Reshaping a minibinder for a LytTR family regulator

The surface in question is a patch of beta strands and neighboring loops on a LytTR family transcriptional regulator from Spirosoma rhododendri. A 69-residue minibinder covers it with two helices. Every structure and binding effect here comes from a prediction model, and none has been measured.

Target sequence: MNSPSVSDKTSPPSSSNPVENRVKLAGTPAFDPASVIYLEGSGNYTIIHFTDGRRELVAMTLVVVAKQLPALLRVHKSYAIAVTGIGHLRWVGKVNSKRALVITMRNQAQIAVSRRRGAQMAPVLSQRTGIIIGQPLAKM

Starting binder: NLFDEIQDEAIRQNKKKQKRVEKRLRKKFKEAGIKSKKLIKRILQIVKVAMVKDFNEAMEKIRKIMAQQ

This is the structural model for those sequences.
């Protein structure tokens, strides 16, 4: 009995949202899905990035974790993001090549969308965020 | 920032440690004649989850210590 302050409740450490909105993953306290800014896949593990700057490691793949957080948008094989956490959108790359859509999260993380799918995803992200972005300079 | 650098290195080390523990446990299962893939997967997942939980709790303690300056 050497841990004097183990919480009997699985309450999330940084949120006061109602219990019905909580997500419980193995090895983590329950947390509010709205507190997640993005997920980062790392092999058989996922790193949860929270809006308050905390990060937690989970022994689950990104695919599995993302299914339990369906409000997140999968933008890359290694990233799922909260659209509410997007700070900026821009096209990166040369005029006559496939350009990448790059998402800057409000916590400054930069996440690339695949070049193949950027043109389809850009209007969706622009509409959901209210951020106006142009089309790629040339159709691909 | 310094805490993020510590956490990055600690994540790398935790992942290496988990690989070593998994390798040793699989060897012990083989020596014990345990062949059920379902049982092996379940036990390995329990160990991985426990190690990750302890790791995250340790990172939070370090974060609090550094916040006190």
């Amino acid at each position: 009995m050497n841990s004097p302050s183990v919480s009997d409740k699985t309450s999330p450490p940084s949120s006061s949202n109602p219990v019905e909105n909580r997500v419980k993953l193995a090895g983590t306290p329950a947390f509010d899905p709205a507190s997640v800014i993005y997920l980062e896949g790392s092999g058989n593990y996922t790193i949860i990035h929270f809006t308050d700057g905390r990060r937690e490691l989970v022994a689950m793949t990104l695919v599995v974790v993302a299914k339990q957080l369906p409000a997140l948008l999968r933008v890359h094989k290694s990233y799922a993001i909260a659209v509410t956490g997007i700070g900026h959108l821009r096209w990166v790359g040369k005029v006559n090549s496939k350009r990448a859509l790059v998402i800057t999260m409000r916590n400054q993380a930069q996440i690339a969308v695949s070049r193949r799918r950027g043109a389809q995803m850009a209007p969706v992200l622009s509409q959901r965020t209210g951020i106006i972005i142009g089309q790629p300079l040339a159709k691909m | 920032n310094l805490f993020d650098e510590i956490q990055d290195e600690a994540i790398r080390q935790n992942k290496k440690k988990q690989k070593r523990v998994e390798k040793r446990l699989r060897k012990k299962f083989k020596e014990a004649g345990i062949k059920s893939k379902k049982l092996i997967k379940r036990i390995l997942q329990i160990v991985k989850v426990a190690m990750v939980k302890d790791f995250n709790e340790a990172m939070e303690k370090i974060r609090k210590i550094m916040a006190q300056q």

Each design mutates the baseline, meaning the best binder so far, and is compared with it.

Design 1. With Asp8→Pro + Asn56→His, the binder seems to hold the target far less strongly than the baseline. In the starting binder, Asp8 on the first helix forms a salt bridge with target Arg55, while Asn56 on the second touches target Glu56 and hydrogen-bonds to the backbone of target Leu57. The variant cannot be placed reliably. Proline tends to disrupt helices, but either mutation could be responsible.

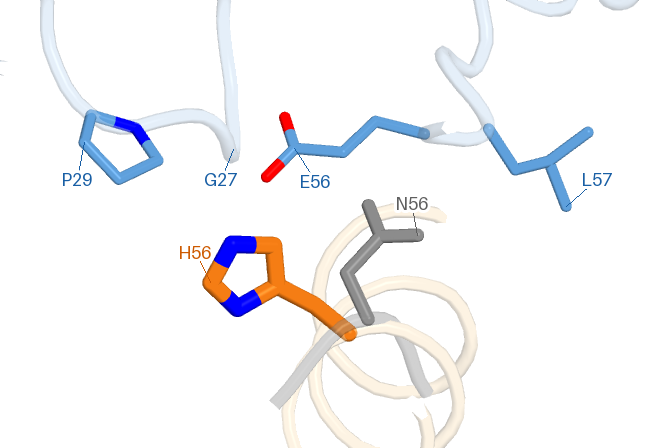
Asn56→His overlaid on the earlier pose near target Gly27, Pro29, Glu56 and Leu57, with the old side chain gray, the new one orange and target residues blue. Each close-up shows one of several predicted models, with close polar atoms joined by dashes; the description keeps to bonds found in a majority of the models.

Design 2. With Asn56→Ser, affinity will probably fall sharply. No dependable binding geometry emerges. Serine can hydrogen-bond too, but it may be too short to reach the backbone of target Leu57.

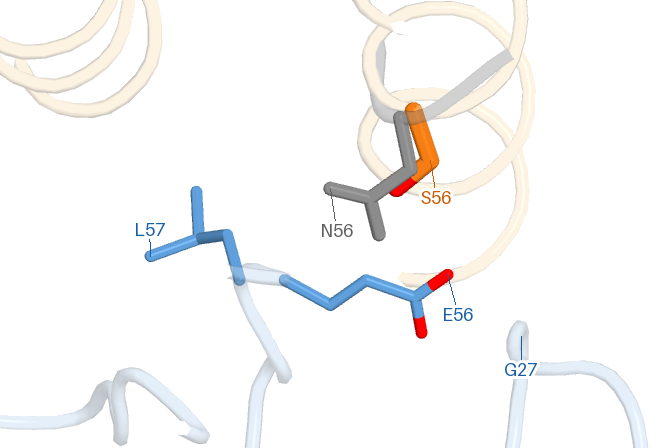
Asn56→Ser overlaid on the earlier pose beside target Gly27, Glu56 and Leu57.

Design 3. On this prediction, Gln7→Glu would make little difference to binding. This first-helix residue still lies against target Arg55, but trades hydrogen bonds to its backbone and side chain for a salt bridge. Binder Asn56 also gains a hydrogen bond to target Glu56. Gains and losses appear to cancel, and Gln7 stays.

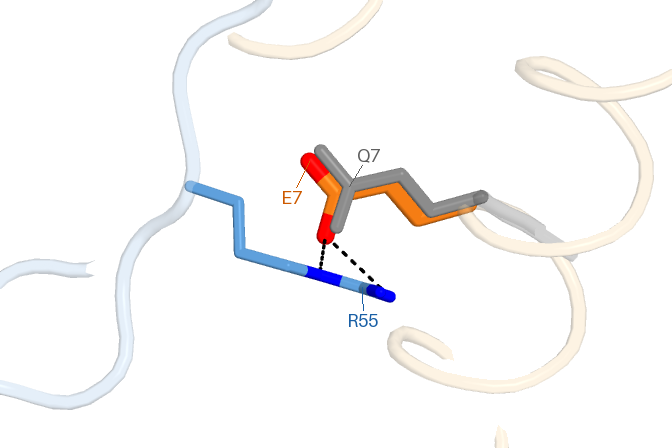
Gln7→Glu beside target Arg55.

Design 4. The Gln7→Asp + Lys48→Tyr variant appears to bind much more weakly. The model cannot settle on a placement. Aspartate may fall short of target Arg55, or a bulky ring may not fit where Lys48, on the second helix, meets target Ala59.

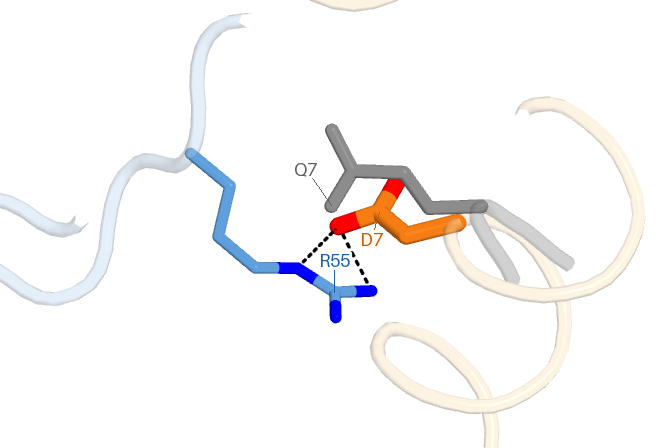
Gln7→Asp with target Arg55.

Design 5. After Asp8→Glu, affinity will probably decrease. The charge that pairs with target Arg55 is preserved, yet the binder's position becomes uncertain. The salt bridge may depend on aspartate's shorter reach.

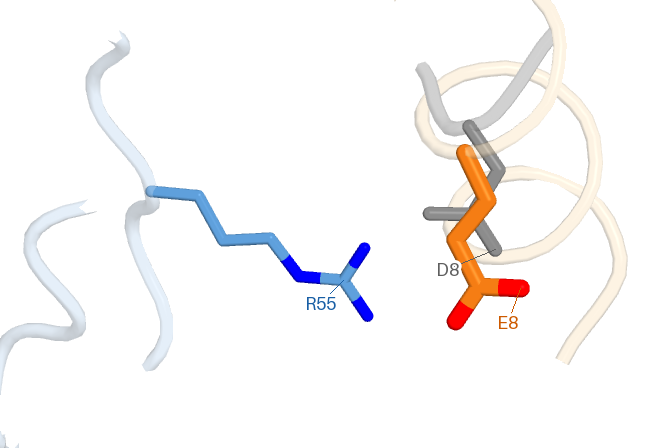
Asp8→Glu next to target Arg55.

Design 6. By the model's estimate, Gln18→Asn would strengthen binding. Glutamine, on the first helix, both hydrogen-bonds to target Tyr45 and rests against it. Asparagine keeps only the hydrogen bond, perhaps with less flexibility to give up on binding. Binder Arg63 also comes near the like charge of target Arg54, so the contacts offer no clear explanation. Asn18 joins the baseline.

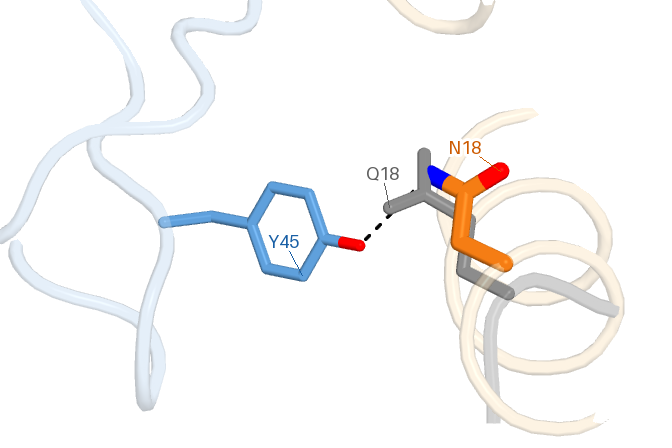
Gln18→Asn beside target Tyr45.

Design 7. It seems that the Val21→Ile variant binds about as strongly as the baseline. Neither side chain at this first-helix position keeps in touch with the target, so the extra carbon presumably matters little. The baseline is unchanged.

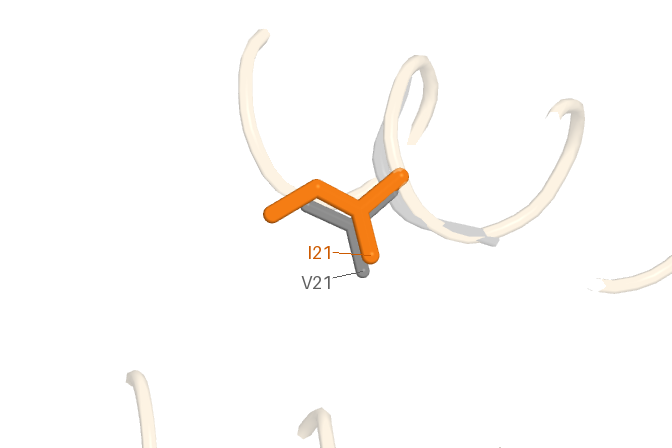
Val21→Ile, with no target residue close enough to draw.

Design 8. With Phe55→Glu, affinity is likely to drop steeply. The phenylalanine ring on the second helix leans on target Leu57, whereas the glutamate variant has no trustworthy placement. A charge is probably a poor partner for that hydrophobic side chain.

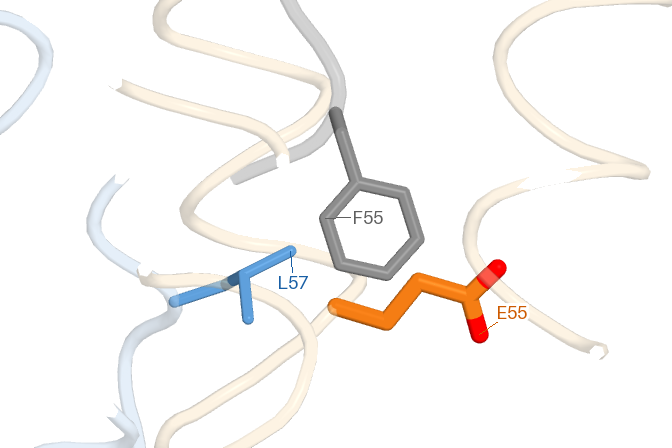
Phe55→Glu overlaid on the earlier pose near target Leu57.

Design 9. On this prediction, Phe55→Leu would make binding stronger. Leucine keeps the hydrophobic contact with target Leu57, and Ile11 on the binder's first helix now reaches that residue too. Removing the ring may let the helices close around it more snugly. Leu55 is carried forward.

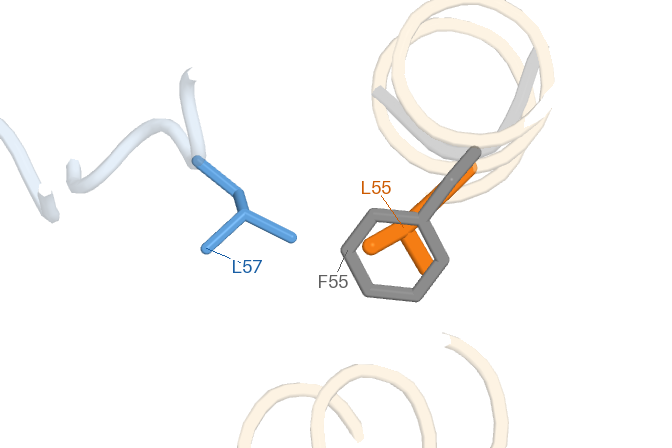
Leu55 replacing Phe55 beside target Leu57.

Design 10. Tried on the updated baseline, Val21→Ile seems to leave binding strength about the same. The position still makes no lasting contact with the target, and valine stays.

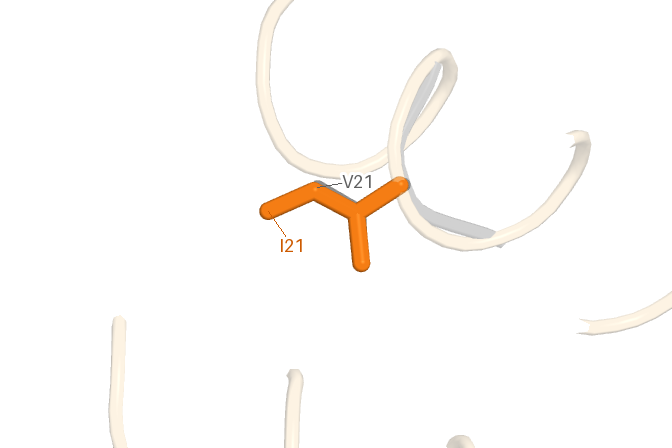
Val21→Ile, with no target residue within drawing range.

Design 11. With Asp4→Glu + Ile11→Val, affinity will probably go down. Both first-helix contacts survive: position 4 keeps its backbone hydrogen bond with target Arg55, and position 11 still touches target Leu57. The smaller valine may fill its space less well, but the two mutations cannot be separated.

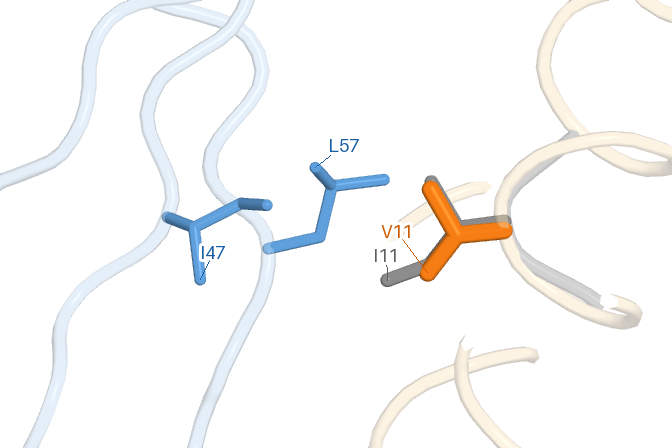
Ile11→Val near target Ile47 and Leu57.

Design 12. According to the model, Gln13→Arg would weaken binding greatly. Gln13, on the first helix, has no persistent target contact, yet the arginine variant cannot be docked with confidence. The contacts do not explain this.

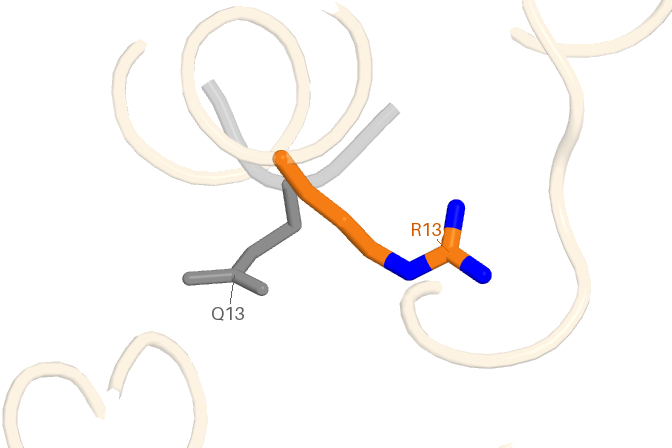
Gln13→Arg, with no target residue near enough to show.

Design 13. The Gln7→Glu + Asp8→Ser variant appears to bind far less strongly than the baseline. Glu7 touches target Arg55 without glutamine's hydrogen bonds, and Ser8 offers a hydrogen bond in place of the salt bridge. Binder Asn56 picks up a hydrogen bond to target Glu56. Since Gln7→Glu alone was roughly neutral on an earlier baseline, suspicion falls on losing Asp8, or on the combination.

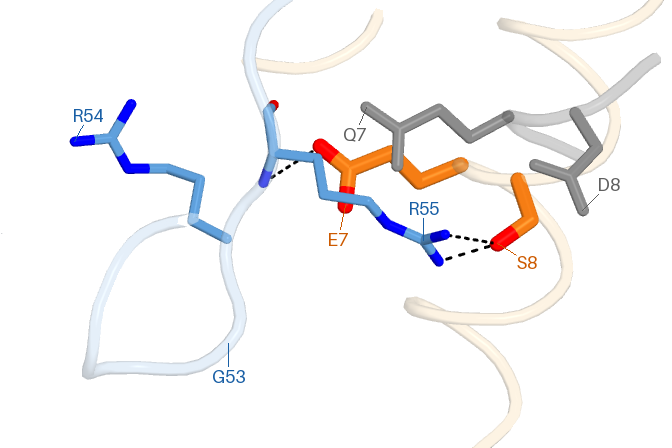
Gln7→Glu + Asp8→Ser near target Gly53, Arg54 and Arg55.

Design 14. With Val21→Ile + Asp54→Glu, affinity will probably increase. Neither position holds a steady target contact before or after, but binder Asn56 gains a hydrogen bond to the backbone of target Gly27. Val21→Ile alone changed little, so Glu54 or the pair together may act indirectly, perhaps by steadying the second helix, where Glu54 sits. Both enter the baseline.

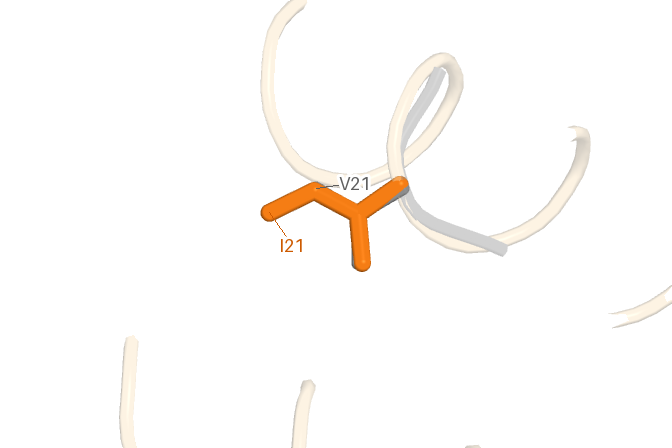
Val21→Ile, with no target residue close enough to appear.

Design 15. On this prediction, Asn56→Gln would make binding much weaker. Asparagine bonds to the target backbone at Gly27 and Leu57. Glutamine bonds to it at Ala26, Gly27 and Ala59 and touches target Leu57 and Val58, but the whole binder shifts. The second helix gains contacts with target Asn44 and Ala59, while binder Asp4 and Gln7 lose their backbone hydrogen bonds with target Arg55. The longer side chain seems to win local contacts at the first helix's expense.

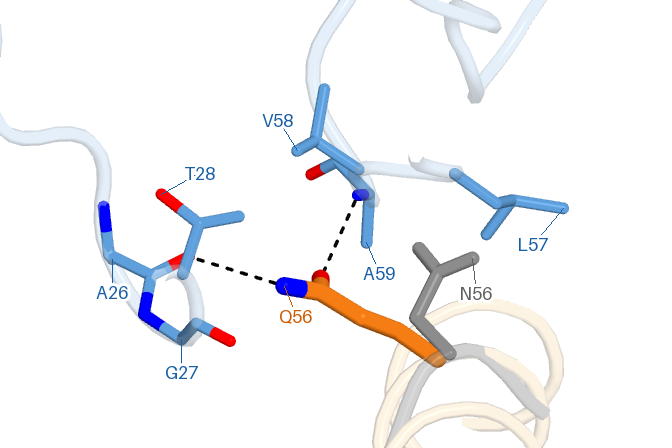
Asn56→Gln, with the old binder overlaid on the new pose, among target Ala26, Gly27, Thr28, Leu57, Val58 and Ala59.

Design 16. It seems that Val52→Asn + Arg63→Met loosens binding a great deal. Val52, on the second helix, nestles among target Tyr45, Leu57, Val58 and Ala59, and asparagine reaches only Tyr45 and Leu57. Further along that helix, methionine touches target Arg54 as arginine did. A polar amide in a hydrophobic patch is the likelier problem, though it is not tested alone.

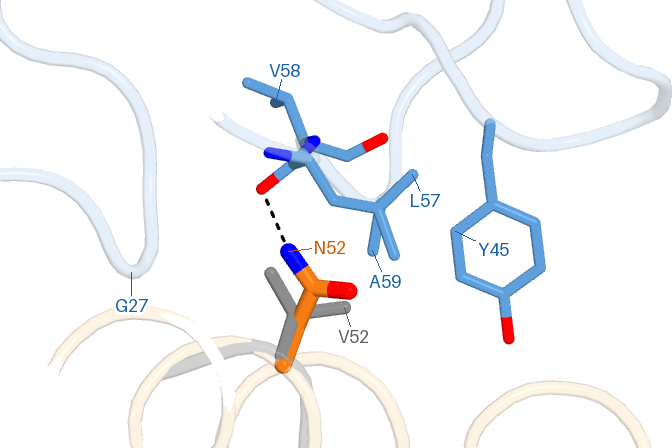
Val52→Asn among target Gly27, Tyr45, Leu57, Val58 and Ala59.

Design 17. With Lys15→Val + Val52→Pro, affinity will probably plunge. No convincing complex emerges. Valine cannot reproduce the hydrogen bond from Lys15, on the first helix, to target Ser42, and may also miss its contact with target Tyr45. Proline could distort the second helix where it meets the hydrophobic patch. Either might be enough.

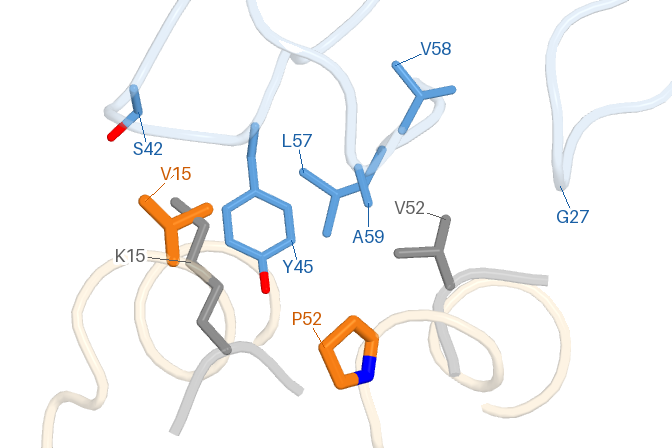
Lys15→Val + Val52→Pro near target Gly27, Ser42, Tyr45, Leu57, Val58 and Ala59.

Design 18. By this estimate, Arg63→Gly would leave binding about the same. The contact with target Arg54 disappears, as do hydrogen bonds from binder Lys48 and Asn56 to the target backbone at Asn44 and Gly27. Relief from having two positive charges side by side may offset those losses. Arg63 stays.

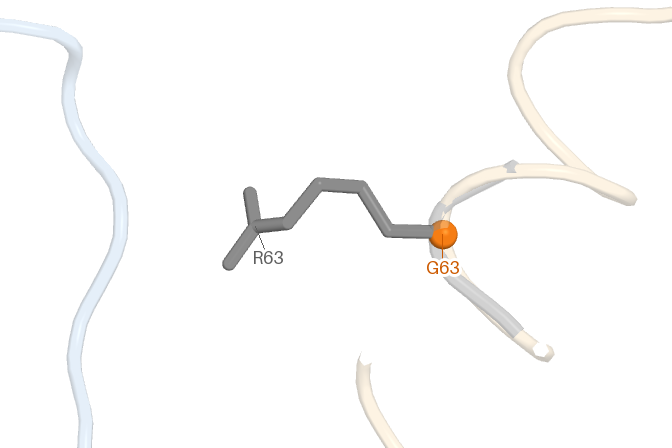
Arg63→Gly, with the old binder overlaid on the new pose and no target residue close enough to draw.

The best binder overall is design 14, which carries Gln18→Asn + Val21→Ile + Asp54→Glu + Phe55→Leu. It is predicted to bind far more strongly than the starting binder, with a confidently modelled interface.

Final binder: NLFDEIQDEAIRQNKKKNKRIEKRLRKKFKEAGIKSKKLIKRILQIVKVAMVKELNEAMEKIRKIMAQQ

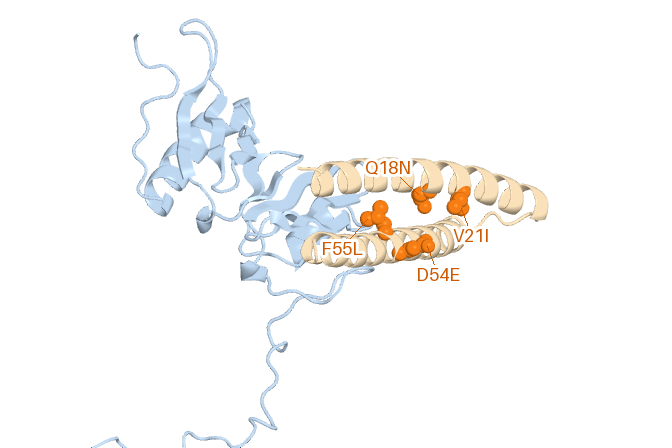
The final complex, with the target pale blue, the binder pale orange and side chains that differ from the start as orange spheres.

So what does this target want? On the first helix, the predictions favor Asp4, Gln7 and Asp8 gathered around target Arg55, with glutamate tolerated at position 7 when Asp8 is present. They also favor a long polar Lys15 reaching target Ser42 and Tyr45, and the short amide of Asn18 bonding to that tyrosine.

Around target Leu57, the predictions favor hydrophobic side chains: Ile11, Val52 and leucine at binder position 55, although Leu55 no longer shows a steady contact in the final model. Binder Asn56 needs an amide of the right length to meet the target backbone. Gln45 and Lys48 add further backbone hydrogen bonds, while Arg63 appears dispensable.

The predictions argue against changing the length of Asp8 or Asn56, putting a charge at position 55, or placing arginine at position 13. Helix prolines and a polar residue at position 52 also look risky, though they appear only in paired mutations. Above all, the predictions favor keeping both helices seated over adding contacts at any one spot.